# Pairing a minibinder with the strands of a cupin

A β-strand poses a double problem for any protein that would bind alongside it. Its backbone needs hydrogen-bond partners at the right spacing, while the side chains above and below need a surface that fits them. At this site, many of those side chains are nonpolar, so a binder has to combine precise polar pairing with close hydrophobic packing.

The target is a cupin type-2 domain-containing protein from unclassified Candidatus Omnitrophota, possibly just one domain of it, and the binder has 93 residues. All the structures and binding effects described here are computed, and none is measured.

Target sequence: MRIYTASYRRTGRLVPKRKRGLRAGSVILRPGTSMPWHSTKEREELIIALAGRVHLDVEDAPGRRRQTVLSEGRCALLPPRTPHAVSNHSRRTARYLYVTGK

Starting binder: DEELDDDDVEGLMLVIFKRNGKMMVAVIRFFKSGDLLVRVIEGDKTSSLRLTTKKGEGFDEKELKKFLKKFMSEKEADEVVKAAKKLHKELMQ

This is the structural model for those sequences.
Amino acid sequence: MRIYTASYRRTGRLVPKRKRGLRAGSVILRPGTSMPWHSTKEREELIIALAGRVHLDVEDAPGRRRQTVLSEGRCALLPPRTPHAVSNHSRRTARYLYVTGK
Amino acid sequence: DEELDDDDVEGLMLVIFKRNGKMMVAVIRFFKSGDLLVRVIEGDKTSSLRLTTKKGEGFDEKELKKFLKKFMSEKEADEVVKAAKKLHKELMQ
């Protein structure tokens, strides 16, 4: 079991980069901003909506995209090698956590 | 009766653990009021607990432990409660 504490007001890591196999961070998305498309690569990724609403776009097969809306308290588990993007289309600031590992 | 505002959050505690071979995550948000919002995420399911704090008092540690024991061992729940108490004291100074 691992316990981490962090500032809630800034985008940043929750886990020191020296931790192998595990990455976690907090992301703040202001209205109209996004985390651009990127891949989970070799890791599973858990995305947890903490505040506001985010749109999670996922490419679950070549040329096939799905969108999921994550409101506060909702989450999505992404398999390895999954291209995705997270967007805030609302007028409120959104925040989410990510947790990745093999 | 009013929803907690994200702007009133002072701290965050992230707990990563395993149950039956699956990754489990608990998130505890610490508010300026002293209230806690606790969420346990199991896959796409979420269980929540809100703890209100009376003026000059800590949060109800027994209630937090009881809630956490639904998802983790008693030993693990004790560790989380201890860490939450420490952070809560630091934030409320």

In the starting model, the binder's first strand pairs with the target's Arg2, Tyr4 and Ala6. Further binder strands cover target residues such as Leu46, Ile48 and Leu97, and the binder's second helix lies against the target's N-terminal stretch. Each mutant is made from, and compared with, the best design so far, called the baseline.

## 1. A83L

Predicted affinity falls with A83L. The binder's Ala83, in the second helix, rests against the target's Ile3, whereas the leucine mutant yields no reliable model of the complex. Both residues are nonpolar, so the likely problem is size: the helix may sit too close to the target to admit a longer side chain.

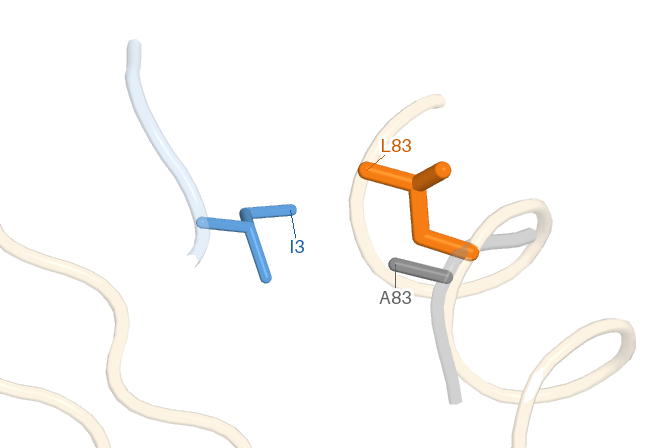
A83L beside the target's Ile3, with the old side chain in gray, the new one in orange and target residues in blue. In every panel, a dashed line is a polar contact in that particular model; a bond that most other predictions lack is treated as absent in the text.

## 2. L14N/R29M

The L14N/R29M mutant is predicted to weaken binding. In the baseline, the binder's Leu14, on strand 1, pairs with the backbone of target Tyr4 and packs against both Tyr4 and the target's own Leu14. Binder Arg29, on strand 2, hydrogen-bonds to target Tyr8 and the Leu50 backbone, and forms a salt bridge with Glu72. The mutant cannot be placed with confidence. Either a polar amide in nonpolar surroundings or the loss of arginine's polar bonds could be responsible.

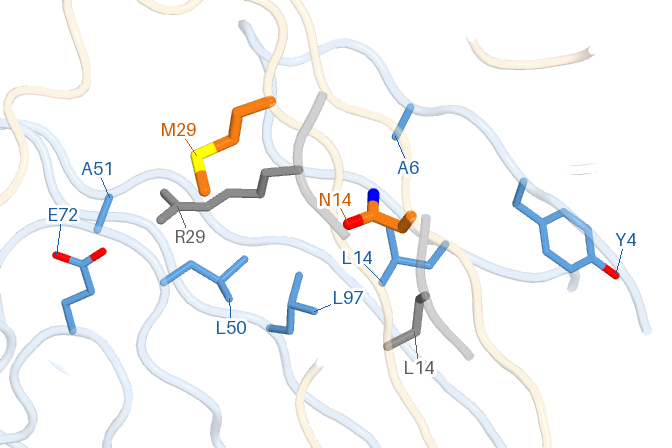
L14N/R29M with the target's Tyr4, Leu14, Leu50 and Glu72.

## 3. V25A

V25A leaves predicted affinity about the same. The binder's Val25, on strand 2, packs against target Leu46 and Ile48, which alanine only grazes. Binder Leu12 also loses touch with target Leu14. This part of the hydrophobic surface seems to tolerate a looser fit, but nothing is gained and valine stays.

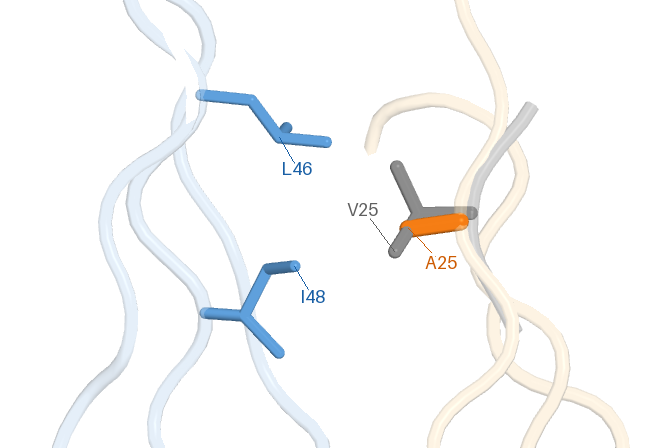
V25A with the target's Leu46 and Ile48.

## 4. V15A

With V15A, there is no clear change in predicted binding. Alanine gives up most of the packing that this strand 1 valine makes with target Met1 and Ile3. Binder Met13, Phe17 and the second helix also cover these residues, which may explain the tolerance. The baseline is unchanged.

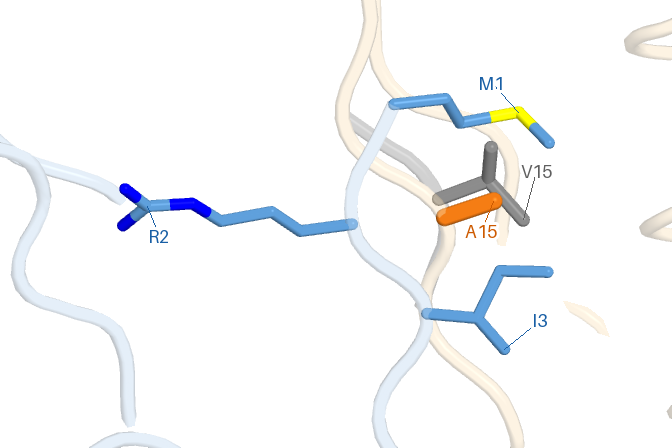
V15A with the target's Met1, Arg2 and Ile3.

## 5. D44E

Predicted affinity rises with D44E. Asp44, in a binder loop, only brushes the target's Cys75. Glutamate packs against target Ala76 and hydrogen-bonds to the backbone of Leu77. The charge is the same, so the benefit probably comes from reach, with one extra methylene bringing the carboxylate to a backbone partner. This mutant becomes the baseline.

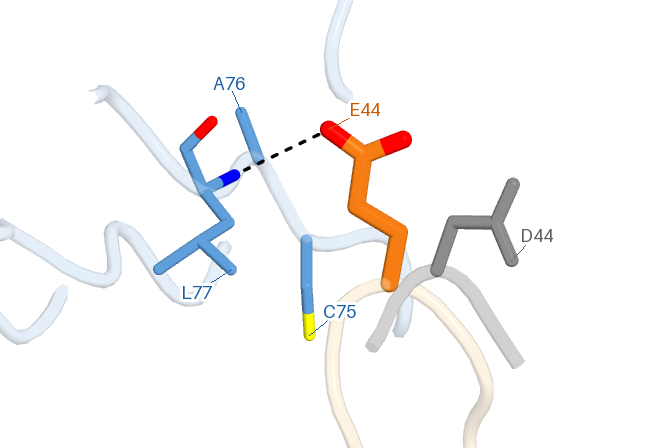
D44E with the target's Cys75, Ala76 and Leu77.

## 6. L14Y/F17L

L14Y/F17L is predicted to weaken binding greatly. Both positions lie on the binder's first strand, where Leu14 now packs against target Leu14 and Val99, and Phe17 against target Met1. No dependable bound structure emerges for the mutant. A tyrosine ring may crowd the paired strands, although the smaller residue at 17 could contribute too.

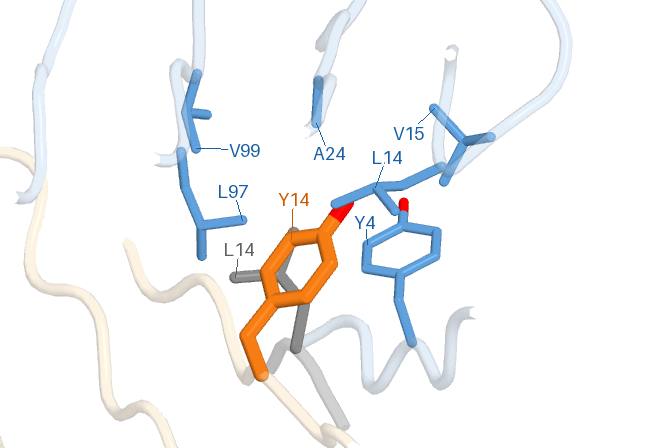
The L14Y mutation with the target's Tyr4, Leu14, Leu97 and Val99.

## 7. R39Y

R39Y is predicted to strengthen binding. In the baseline, Arg39 on the binder's third strand packs only against target Gly73. Tyrosine keeps that contact and extends to target Leu50. A flat ring plausibly suits the open surface over a glycine, and the leucine beside it, better than a flexible charged chain does. Tyr39 is carried forward.

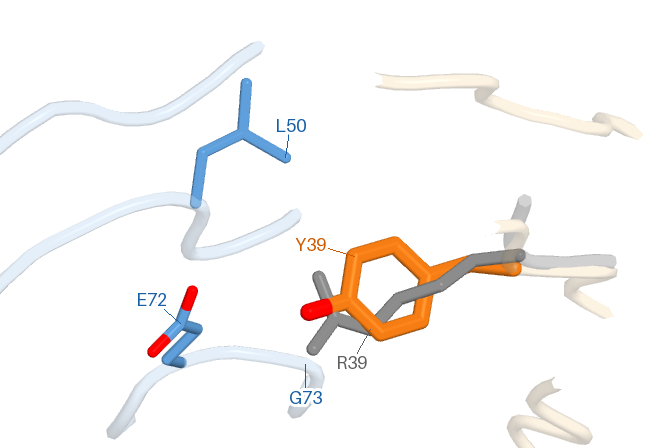
R39Y with the target's Leu50, Glu72 and Gly73.

## 8. L12I/I41M

Predicted affinity holds steady with L12I/I41M. On binder strand 1, isoleucine preserves the backbone bond to target Ala6 and the packing on Tyr8 and Leu97, while trading a contact with target Leu14 for one with Ala6. On strand 3, methionine covers target Leu46, Ile48 and Cys75 just as Ile41 does. These similar nonpolar residues appear to do similar jobs, and neither is adopted.

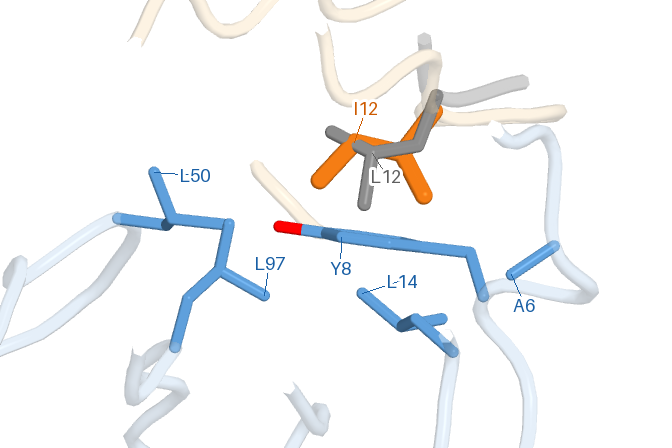
The L12I mutation with the target's Ala6, Tyr8, Leu14 and Leu97.

## 9. E44V/E79F

For E44V/E79F, predicted affinity falls. Valine at binder position 44 still touches target Leu77, but loses the hydrogen bond to its backbone and the packing on Ala76. In the binder's helix, Glu79 lies against target Met1, while phenylalanine meets Ile3 instead. The missing hydrogen bond is a plausible cause, given the D44E result, but the two mutations cannot be separated.

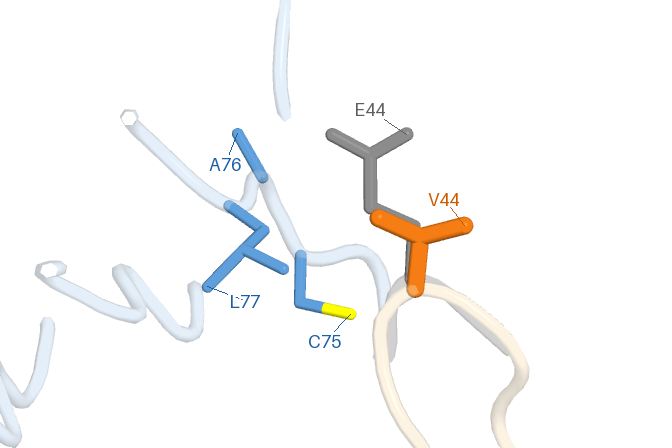
The E44V mutation with the target's Cys75, Ala76 and Leu77.

## 10. S47N/L87F

The S47N/L87F pair raises predicted affinity. Neither serine nor asparagine at position 47, on binder strand 4, makes a lasting contact with the target. At helix position 87, both leucine and phenylalanine pack on target Thr5. The broader ring may cover that threonine better, but the contacts change too little to show this or to credit either mutation. Both join the baseline.

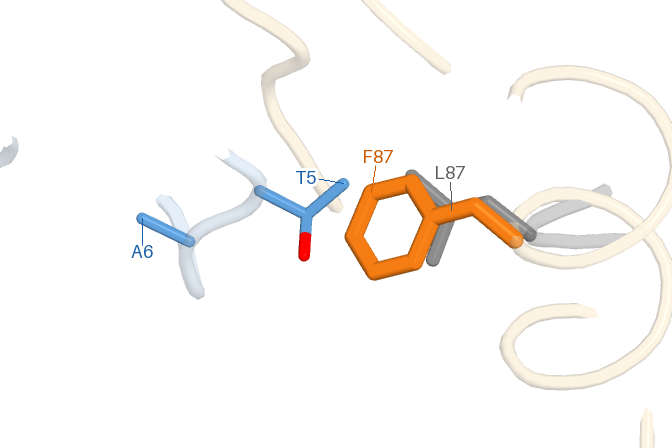
The L87F mutation with the target's Thr5 and Ala6.

## 11. I16M/E79W

I16M/E79W is predicted to weaken binding. Methionine on binder strand 1 keeps the backbone bond to target Arg2 and the packing on Leu22, and adds Tyr4. Tryptophan in the helix keeps target Met1 and adds Ile3. These extra contacts do not explain the loss. Methionine may support the strand less well than β-branched isoleucine, or the large ring may crowd the helix against the target.

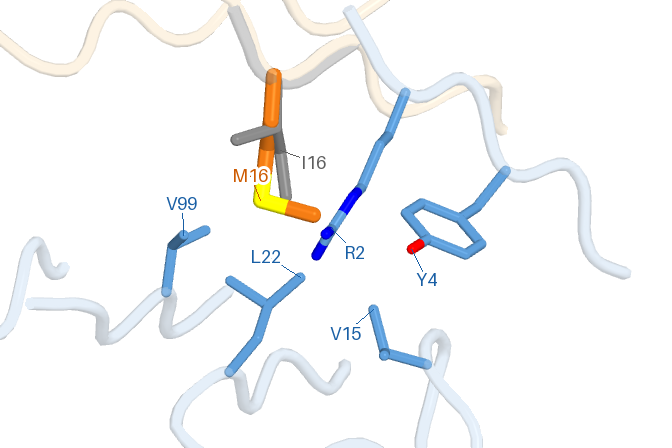
The I16M mutation with the target's Arg2, Tyr4 and Leu22.

## 12. V9A

With V9A, predicted affinity rises. This residue sits in the loop just before the binder's first strand, and both valine and alanine pack against target Tyr8. Elsewhere, binder Asp6 loses its salt bridge with target Arg95, so the contacts offer no obvious reason for the gain. Perhaps the smaller side chain lets the loop settle more easily around the tyrosine. Ala9 is kept.

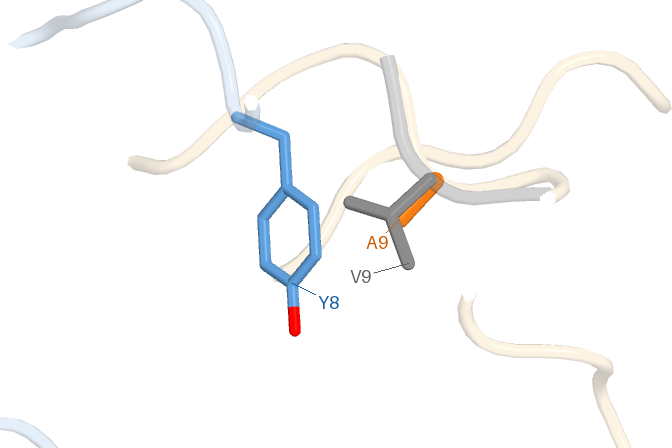
V9A beside the target's Tyr8.

## 13. A9K/F17V

A9K/F17V makes little difference to predicted binding. Lysine at binder position 9 no longer holds target Tyr8, and binder Asp6 loses its hydrogen bond to that residue, but binder Glu10 and Arg29 now pack against the ring and may compensate. Valine at 17 still reaches target Met1, suggesting that this contact needs no aromatic ring. The baseline stands.

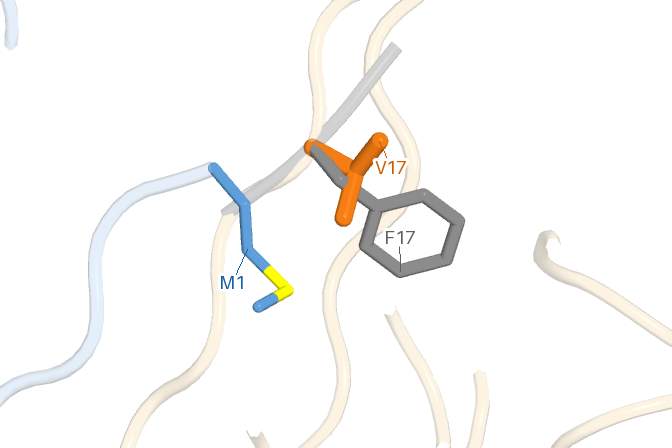
The F17V mutation beside the target's Met1.

## 14. L14F/R29F

Predicted affinity falls sharply with L14F/R29F. The baseline has binder Leu14 paired with and packed against target Tyr4, and binder Arg29 hydrogen-bonded to target Tyr8 and the Leu50 backbone. With both replaced, the complex cannot be modelled convincingly. A ring at 14 may be too bulky, and one at 29 cannot supply arginine's hydrogen bonds. Either could account for the result.

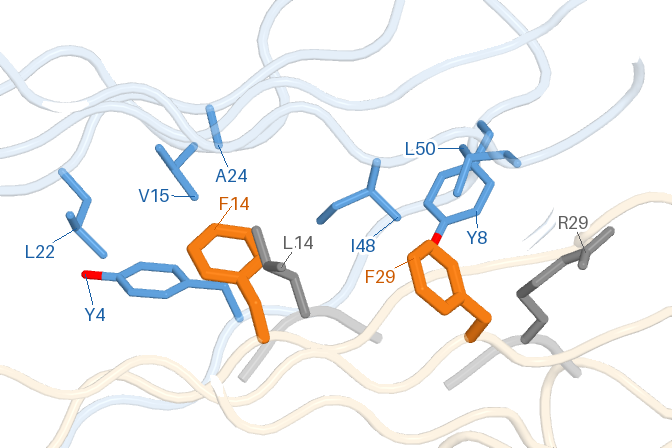
L14F/R29F with the target's Tyr4, Tyr8, Ile48 and Leu50.

## 15. E10L

E10L lowers predicted affinity. At the start of binder strand 1, both residues make the same backbone hydrogen bond with target Tyr8. The differences lie nearby: binder Asp6 lets go of Tyr8 and regains its salt bridge with target Arg95, while binder Leu12 loses target Leu97. Leucine may shift this end of the strand without adding useful packing of its own.

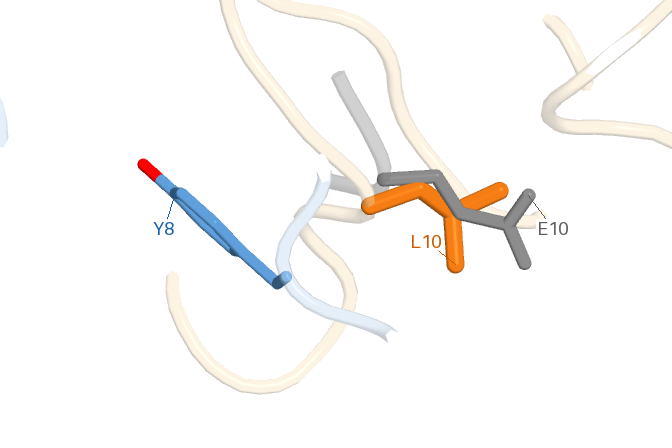
E10L beside the target's Tyr8.

## 16. E3P/R29K

E3P/R29K is predicted to strengthen binding. Binder position 3, in the N-terminal loop, has no stable target contact with either residue. At 29, lysine keeps the hydrogen bond to the backbone of target Leu50, packs on Tyr8 rather than hydrogen-bonding to it, and forms a salt bridge with Glu72 that the baseline lacks. Binder Tyr39 also gains a hydrogen bond to Glu72, while binder Leu12 takes over its packing on Leu50. This polar network is an attractive explanation, though proline could help by stiffening the loop. Both mutations are retained.

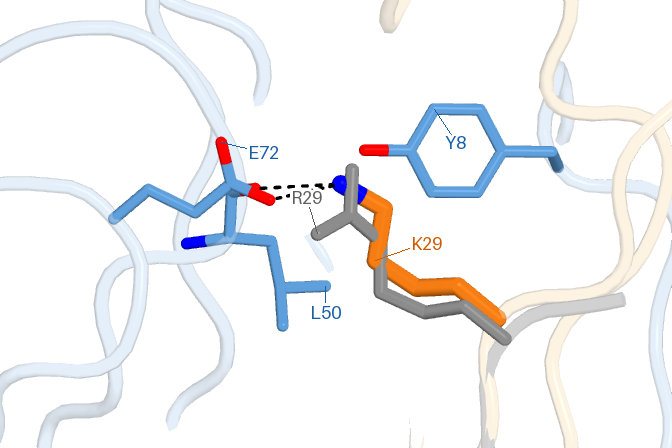
The R29K mutation with the target's Tyr8, Leu50 and Glu72.

## 17. L12I/G58P

Predicted binding is essentially unchanged by L12I/G58P. Isoleucine at binder position 12 again keeps the backbone bond to target Ala6 and the packing on Tyr8 and Leu97, this time exchanging Leu50 for Ala6. Position 58, in a binder loop, makes no persistent contact with the target as glycine or proline. Neither mutation is carried forward.

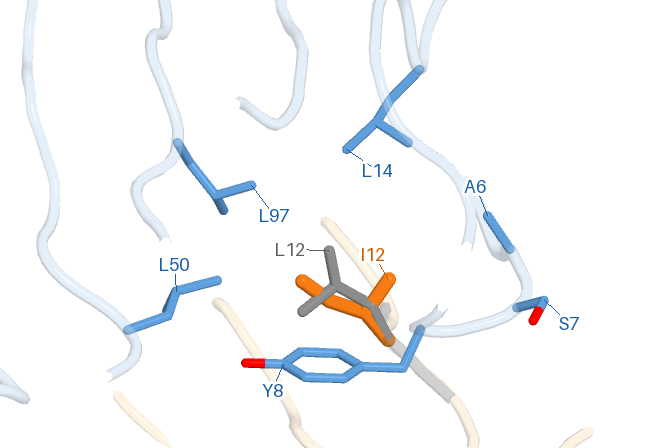
The L12I mutation with the target's Ala6, Tyr8, Leu50 and Leu97.

## 18. L14D

L14D brings a large fall in predicted affinity. The only steady contact of binder Leu14 in this baseline is its backbone bond to target Tyr4, yet the mutant has no trustworthy bound model. Aspartate would place a charge near target Leu14, Leu97 and Val99, where shedding water is probably costly, and it is also a poor strand former. Here the mutation stands alone, so the loss can be assigned to position 14.

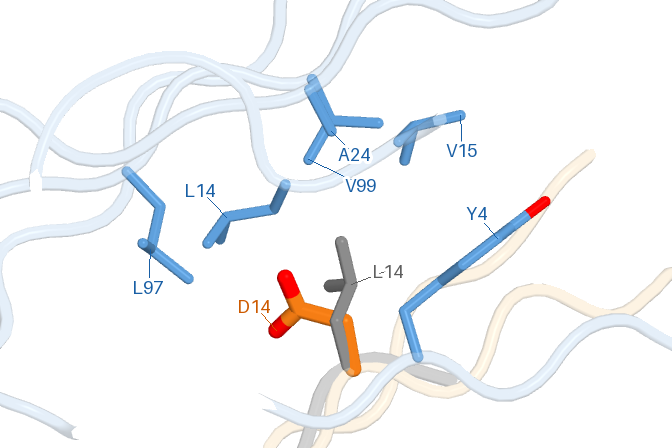
L14D laid onto the baseline's pose, with the target's Tyr4, Leu14, Leu97 and Val99.

## 19. E10L/L12I

E10L/L12I leaves predicted affinity roughly level. Both binder residues keep their backbone bonds, to target Tyr8 and Ala6 respectively. Ile12 packs on target Ala6 and Leu97 but loses Tyr8 and Leu50. The predicted cost of E10L alone does not reappear, and the contacts do not say why. Either Ile12 or the intervening E3P/R29K may have changed its context. The baseline stays.

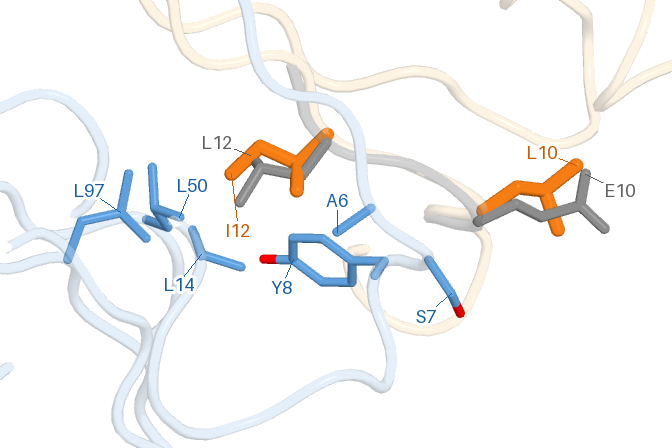
E10L/L12I with the target's Ala6, Tyr8, Leu50 and Leu97.

## What this target wants from a binder

The best design is mutant 16, which carries E3P/V9A/R29K/R39Y/D44E/S47N/L87F. It is predicted to bind far more strongly than the starting design, and its interface is modelled with confidence.

Final binder: DEPLDDDDAEGLMLVIFKRNGKMMVAVIKFFKSGDLLVYVIEGEKTNSLRLTTKKGEGFDEKELKKFLKKFMSEKEADEVVKAAKKFHKELMQ

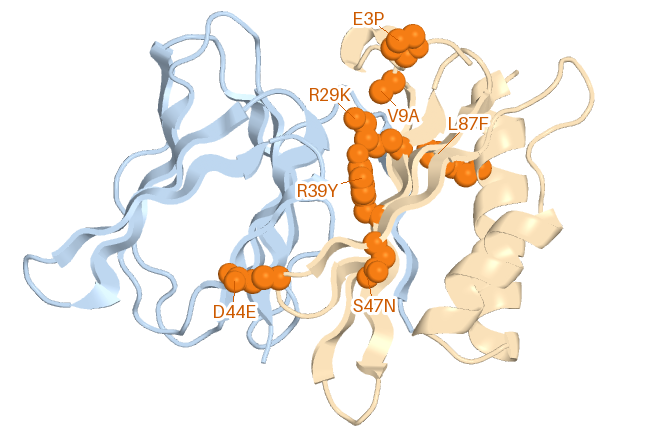
The final complex, with the target in pale blue, the binder in pale orange and side chains that differ from the start as orange spheres.

The predictions favor a binder built around strand pairing, with binder positions 10, 12, 14 and 16 bonded to the backbone of target Tyr8, Ala6, Tyr4 and Arg2. Position 14 appears to need a nonpolar residue of leucine's size. Every mutant with a polar, charged or aromatic residue there fares worse, although only aspartate is tested alone. The surrounding nonpolar surface is more forgiving, accepting isoleucine at 12, methionine at 41, valine at 17 and alanine at 15 or 25.

Around that core, the predictions favor polar groups that can reach a specific partner. Binder Glu44 reaches the backbone of target Leu77, and Lys29 meets the Leu50 backbone and Glu72. Binder Tyr39 lies over target Gly73 while also bonding to Glu72. Beside target Tyr8, alanine is preferred to valine at binder position 9, and glutamate is the safer choice at 10.

Along the helix, the favored design has a small residue at 83, facing target Ile3, and carries phenylalanine at 87 over Thr5. The changes to avoid are added bulk at 83 and a charge at 14. Aromatics at 14 or 79, and nonpolar replacements at 29 or 44, also deserve caution, since they appear only in double mutants predicted to bind more weakly.